The target was a sequence from bacterial maltose O-acetyltransferase, an enzyme that acetylates sugars. Its site was a largely hydrophobic surface near the N-terminus, formed by helices and a short connecting loop.

Target sequence: MSFVRRLAYEGVLYWANRVIAKTPSHALRLAFYRTILGIKIGKGAYILMDAWFDTKGGIEIGAHSVINQKCRLDGRGGITMGSNVSLSAEVTILTADHDIQSPSFAGREKPVVIGDRVFVGTRAMILPGVTLGEGAVVAAGALVTKDVAPYTIVAGVPAKPIGERSRDLTYTLDYGRLLW

Starting binder, a helical miniprotein of 70 residues: HKEEMKAFRAVIREQRKDPELRVFLKIMLVIIREKLKKGNIEDEEEEEILKLMVAVMEEADPEMEAEEKQ

Predicted structure:
């Protein structure tokens, strides 16, 4: 990658994370994220202030999903998120790490897939390669290292099943904030 | 969108105080102008928002506008 292209790429990320993220205008943030940062954002979805993105593109967010304040979305390995997903504040989704057994410390990327109507509690962390099934619930502060079955509630470090959620979920999220 | 552009203008004004951030502001102005020039923005409201962002950024530093045209 040429020096100019690298500078432009890094400049876009810097602006997304330190300028756009801190701008109290939801419409402006979404316009930038969708058109310049290259994130696929469905109708009625919202990304609140102080989000952090590790790369351009690599993220798809379904309709009416809400990314609350201070979430970190690492799209390097791909994040695919369904509709009506709720990420609470300070959630971290990682899709890249290193193979600690590799002699060269090789980088690796594994996608995270989040089904419809998944709810992720405050400060939870989702590790690379995890699939959260439709309707799954991740309790606040949980560290999710393995796939979560649909409509399953997980909690703890590492997260483990602690119950099941109702399958009769018919809600559509409506997050109509102008600034945040 | 006037109130939202006031908020954006305030953020830009604060970011300009750092010379390194002024470089990124120039880079971003070029990037956004090129995106608008290609005309592949499907949502008309988003396109209008980008145009308003450019206007605010140009107000903050008229030199950036002249450099873009070169």
């Amino acid at each position: 990658m040429s020096f100019v292209r690298r500078l432009a790429y890094e400049g876009v990320l810097y602006w997304a994370n330190r300028v756009i993220a801190k701008t109290p205008s939801h419409a402006l943030r979404l316009a930038f994220y969708r058109t310049i940062l290259g994130i696929k954002i469905g109708k009625g979805a919202y990304i609140l202030m102080d989000a952090w993105f590790d790369t351009k593109g690599g993220i798809e967010i379904g309709a009416h999903s809400v990314i609350n304040q201070k979430c970190r979305l690492d799209g390097r390995g791909g994040i695919t998120m369904g509709s009506n997903v709720s990420l609470s504040a300070e959630v971290t989704i990682l899709t890249a790490d290193h193979d600690i057994q590799s002699p060269s410390f090789a980088g690796r990327e594994k996608p995270v897939v989040i089904g419809d109507r998944v709810f992720v509690g405050t400060r939870a962390m989702i590790l690379p390669g995890v699939t959260l099934g439709e309707g799954a619930v991740v309790a606040a502060g949980a560290l999710v290292t393995k796939d979560v079955a649909p409509y399953t509630i997980v909690a703890g470090v590492p997260a483990k099943p602690i119950g099941e959620r109702s399958r009769d979920l018919t809600y559509t999220l409506d997050y109509g904030r102008l600034l945040w | 969108h006037k109130e939202e552009m006031k908020a954006f203008r305030a953020v830009i004004r604060e970011q300009r105080k750092d010379p390194e951030l002024r470089v990124f502001l120039k880079i971003m102005l070029v990037i956004i102008r090129e995106k608008l020039k290609k005309g592949n923005i499907e949502d008309e409201e988003e396109e209008e928002i980008l145009k308003l962002m450019v206007a605010v950024m140009e107000e903050a530093d008229p030199e950036m506008e002249a450099e873009e045209k070169q």

All structures and effects were computed, and none was confirmed by experiment. Each design was made by changing the best binder so far, called the parent sequence.

With valine in place of Phe8 and valine in place of Ile41, the binder's predicted affinity fell sharply. Phe8, in the first helix, had rested against target Trp15, Thr23 and Leu28, while Ile41, in a loop, only grazed target Thr35. The design could not be placed reliably on the target. Loss of the aromatic ring was a plausible cause, though the changes were not separated.

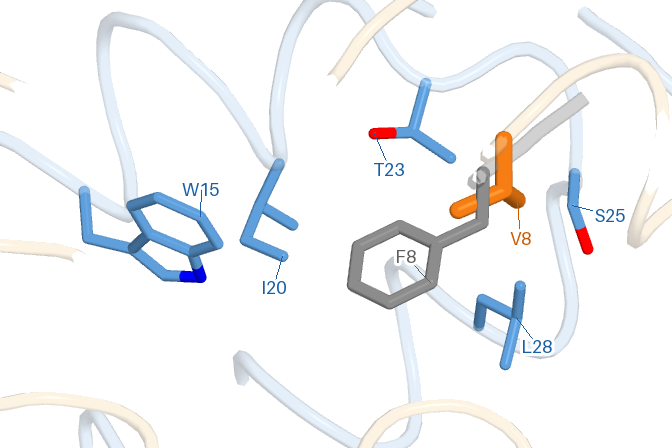
Valine (orange) in place of binder Phe8 (gray), with target Trp15, Thr23 and Leu28 (blue). Each close-up shows one of several predicted models, with close polar atoms joined by dashes; some don't hold up in repeat predictions, and the text doesn't count them.

Phenylalanine in place of Ile32, together with valine in place of Ile49, weakened predicted binding. Ile32, in the second helix, had met target Ile36, and Ile49, in the third, had covered target Ala27, Leu28 and Ala31. No dependable pose emerged to show whether added bulk at one position or shorter reach at the other mattered more.

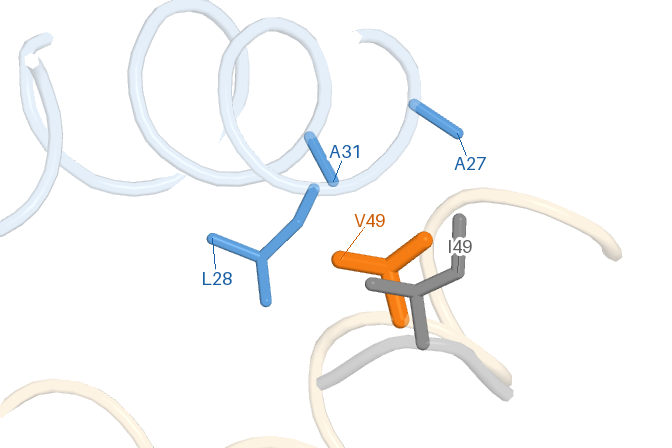
Valine in place of binder Ile49, overlaid on the earlier pose, with target Ala27, Leu28 and Ala31.

Valine in place of Ile27, with aspartate in place of Glu46, was a large gain for modelled binding. In the second helix, Ile27 had touched target Leu7 and Ala8, whereas valine made no consistent contact. In the third, aspartate kept the salt bridge to target Arg34 and the contact with Ala31, and also met Thr35. The shorter acid may have fitted more snugly, but neither change could be credited alone. Although binder Phe8 lost target Thr23 and binder Gln15 lost target Val19, both changes entered the parent sequence.

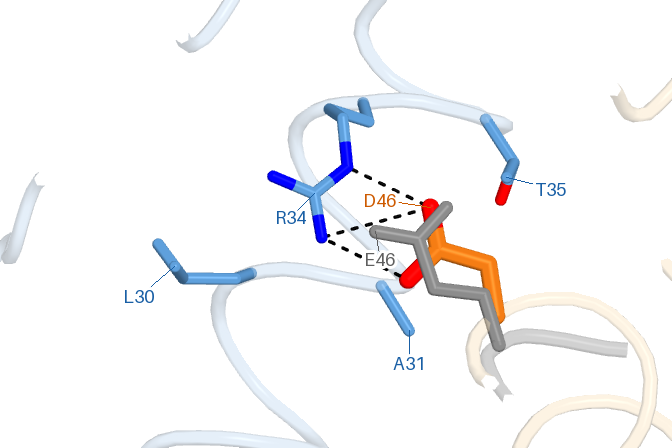
Aspartate in place of binder Glu46, with target Ala31, Arg34 and Thr35.

Where asparagine stood in place of Ile31, computed affinity dropped. This second-helix isoleucine had nestled against target Ala8, Val12 and Ile36, which asparagine hardly reached. A polar amide was probably a poor partner for that nonpolar patch, and a new contact between binder Val27 and target Ala8 did not compensate.

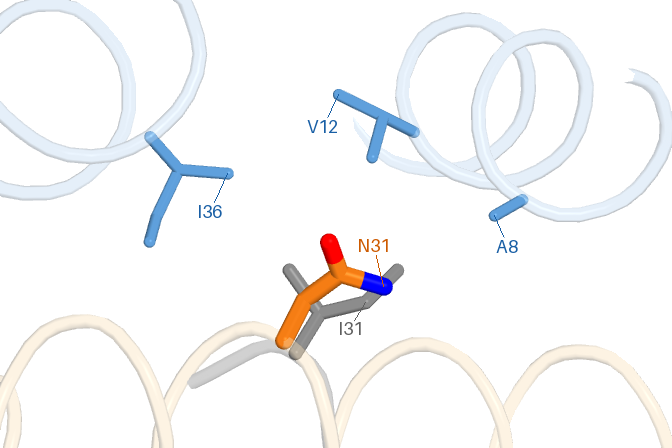
Asparagine in place of binder Ile31, with target Ala8, Val12 and Ile36.

Leucine in place of Glu4, with methionine in place of Phe8, greatly weakened predicted binding. In the first helix, position 4 traded target Ser25 for Leu28, methionine still reached target Trp15 and Leu28, and binder Val11 gained target Thr23. The contacts alone did not explain so large a loss, though a flexible chain may have been a poor substitute for a flat ring.

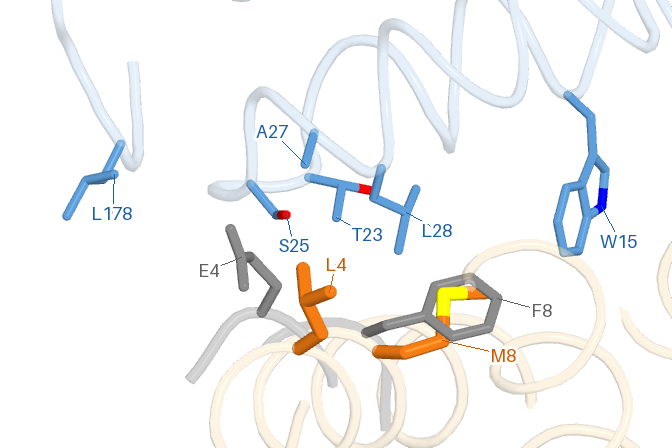
Methionine in place of binder Phe8 and leucine in place of Glu4, with target Trp15, Ser25 and Leu28.

Leucine in place of Met53 was a loss for modelled binding. Both side chains reached target Leu28 from the third helix, and binder Phe8 regained target Thr23. Since the position stayed hydrophobic, shape was the likelier issue, with unbranched methionine perhaps settling in more easily.

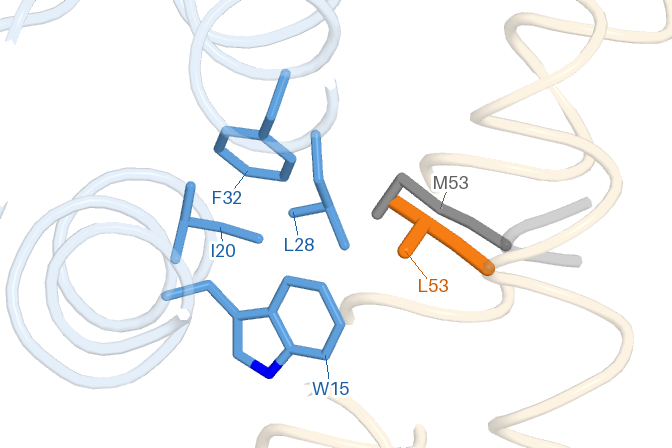
Leucine in place of binder Met53, with target Trp15, Ile20, Leu28 and Phe32.

With phenylalanine in place of Ile12, expected affinity declined. Either residue lay against target Trp15 from the first helix, so the ring found no new partner. It may have been too bulky for a spot where several binder side chains already converged.

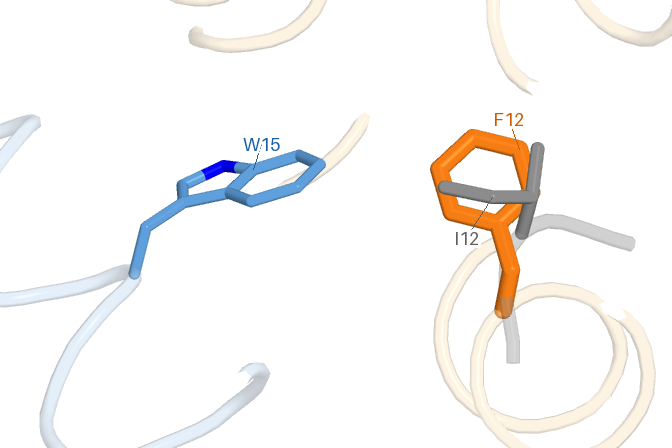
Phenylalanine in place of binder Ile12, with target Trp15.

Tyrosine in place of Phe24 improved predicted binding. In the parent sequence, this second-helix ring had lain over target Gly11, where the absence of a side chain left room. Tyrosine kept that contact and added target Tyr14, while binder Phe8 recovered target Thr23. The hydroxyl probably suited the more polar rim of the site, and the change was carried forward.

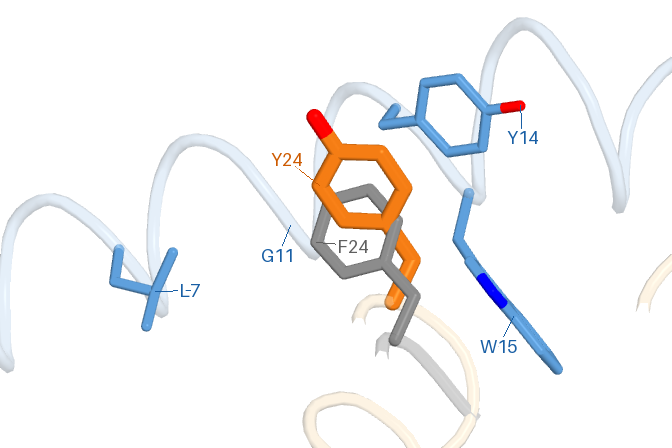
Tyrosine in place of binder Phe24, with target Gly11 and Tyr14.

Methionine in place of Leu25, with methionine in place of Lys35, was a loss for computed binding. Both sat in the second helix. Position 25 stayed on target Trp15, while position 35 kept target Ile36 but let go of Thr35, and binder Gln15 gained target Val19. Losing the lysine's contact or charge may have mattered, but the pair left this unresolved.

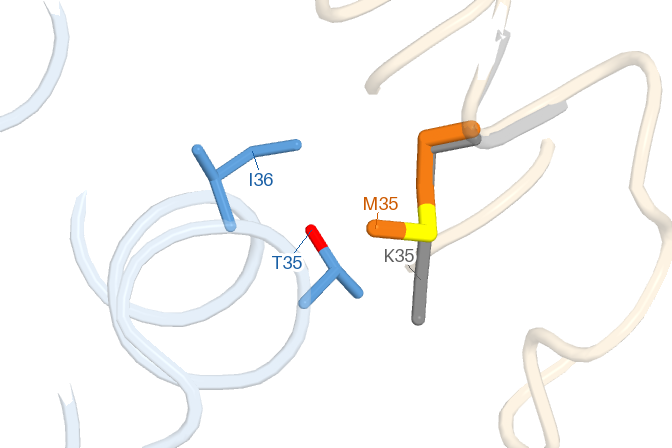
Methionine in place of binder Lys35, with target Thr35 and Ile36.

With phenylalanine in place of Leu50 and arginine in place of Met57, predicted affinity plunged. In the third helix, Leu50 had touched target Thr35 and Met57 had touched target Trp15. The new complex was too uncertain to interpret. Crowding by the ring and a charge in hydrophobic surroundings were both possible causes.

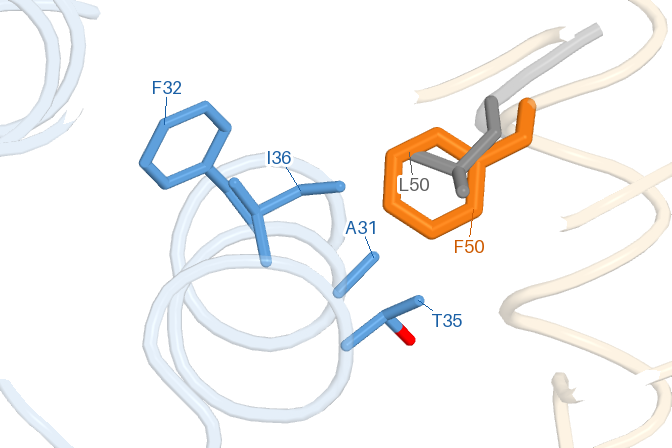
Phenylalanine in place of binder Leu50, with target Phe32, Thr35 and Ile36.

Phenylalanine in place of Met5, with methionine in place of Phe8, weakened modelled binding. The new first-helix ring settled on target Leu28, which Met5 had only brushed, but position 8 lost target Thr23 and Leu28 and kept just Trp15. Binder Val23 and Tyr24 gained target Leu7, and binder Val27 gained target Ala8. These additions apparently could not replace a ring at position 8.

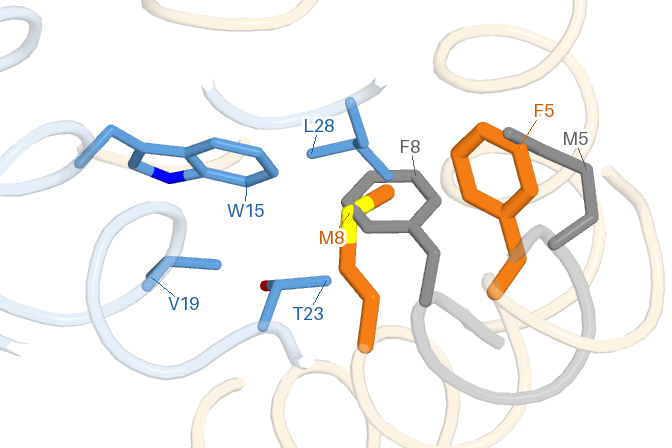
Methionine in place of binder Phe8 and phenylalanine in place of Met5, with target Trp15, Thr23 and Leu28.

Glutamine in place of Met57 was a large loss for predicted binding. Glutamine still touched target Trp15, and binder Gln15 picked up target Val19. Because glutamine and methionine are similar in length, the result pointed to polarity: burying an amide costs it hydrogen bonds with water. The earlier design with arginine here fitted that reading.

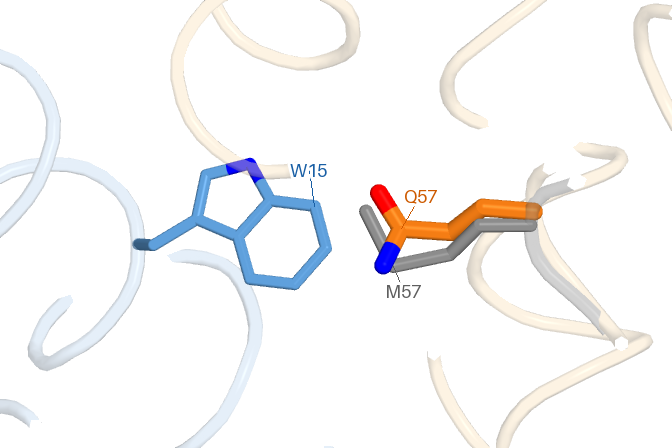
Glutamine in place of binder Met57, with target Trp15.

With methionine in place of Leu21 and phenylalanine in place of Ile31, computed affinity fell steeply. Position 21, early in the second helix, stayed against target Tyr14. The ring at 31 kept target Val12 but lost Ala8 and Ile36. Alongside the asparagine result, this suggested that the patch preferred a compact aliphatic group, although the methionine may have contributed.

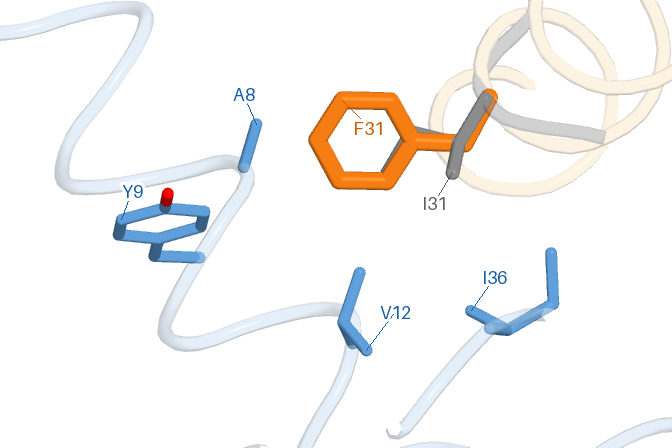
Phenylalanine in place of binder Ile31, with target Ala8, Val12 and Ile36.

Phenylalanine in place of Leu21 improved expected binding. Leucine had leaned on target Tyr14, whereas the ring met target Trp15. Binder Gln15 now formed a hydrogen bond to target Tyr14, and binder Val11 gained target Val19 and Lys22. Aromatic packing and a better-seated first helix may both have helped. The change joined the parent sequence.

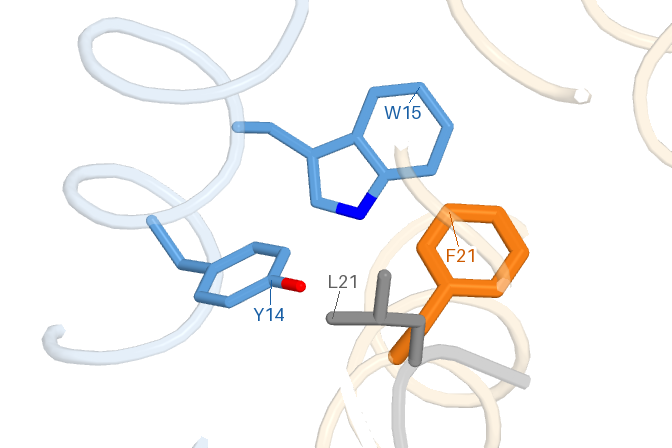
Phenylalanine in place of binder Leu21, with target Tyr14 and Trp15.

Tryptophan in place of Asp18, with phenylalanine in place of Asp46, was a heavy loss for modelled binding. From a loop, Asp18 had made a hydrogen bond to target Tyr14 and a salt bridge to Arg18, while tryptophan found no lasting contact. Phenylalanine touched target Ala31 and Arg34 but could not pair with the charge. Binder Gln15 also lost its packing against target Tyr14 and Val19, as did binder Leu50 against target Ile36. Removing the salt bridges was a likely cause.

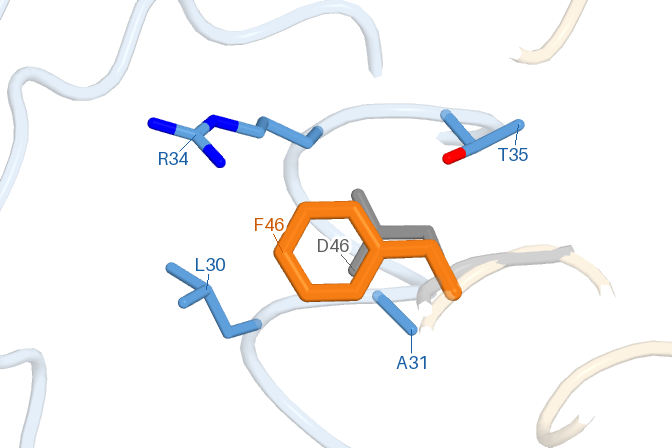
Phenylalanine in place of binder Asp46, with target Ala31, Arg34 and Thr35.

Where asparagine stood in place of Leu25, predicted affinity was roughly preserved. Both residues touched target Trp15, so this side of the tryptophan seemed more tolerant of an amide than the side facing binder Met57. The parent sequence kept its leucine.

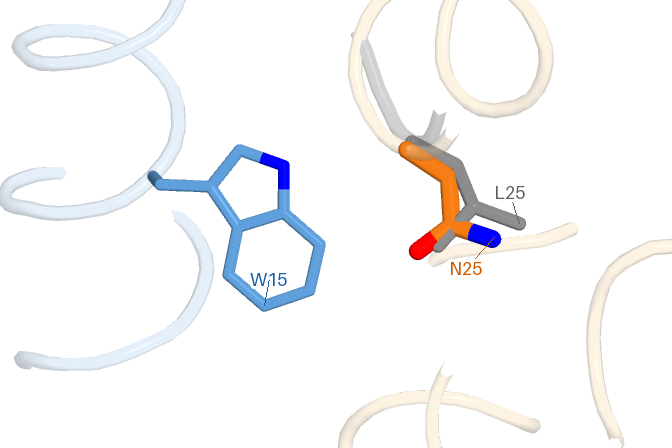
Asparagine in place of binder Leu25, with target Trp15.

The best design overall carried Phe21, Tyr24, Val27 and Asp46, and was predicted to bind far better than the starting binder, in a confidently modelled complex.

Final sequence: HKEEMKAFRAVIREQRKDPEFRVYLKVMLVIIREKLKKGNIEDEEDEEILKLMVAVMEEADPEMEAEEKQ

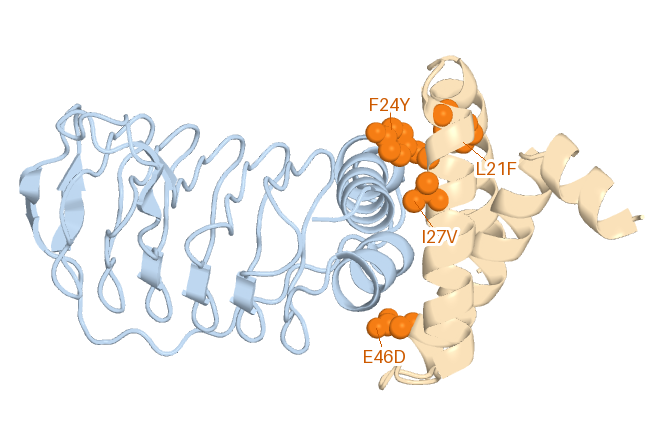
The final complex, with the target pale blue, the binder pale orange and the side chains that differed from the start as orange spheres.

The predictions favored a hydrophobic collar around target Trp15, built from binder Phe8, Ile12, Phe21, Met28 and Met57. Phenylalanine was preferred to leucine at 21 but not to isoleucine at 12, and every design lacking Phe8 fared worse, though each had a second change. Aliphatic side chains covered the neighboring surface, with binder Ile31 on target Ala8 and Ile36, and binder Ile49 and Met53 on target Leu28.

At the rim, the predictions favored tyrosine at 24, which in the final model lay over target Gly11 and hydrogen-bonded to Glu10, and aspartates at 18 and 46 facing target Arg18 and Arg34. They tolerated an amide at 25. They argued against polar side chains at 31 or 57 and leucine at 53 and, on the evidence of paired changes, against a ring at 31 or aromatics in place of the two aspartates.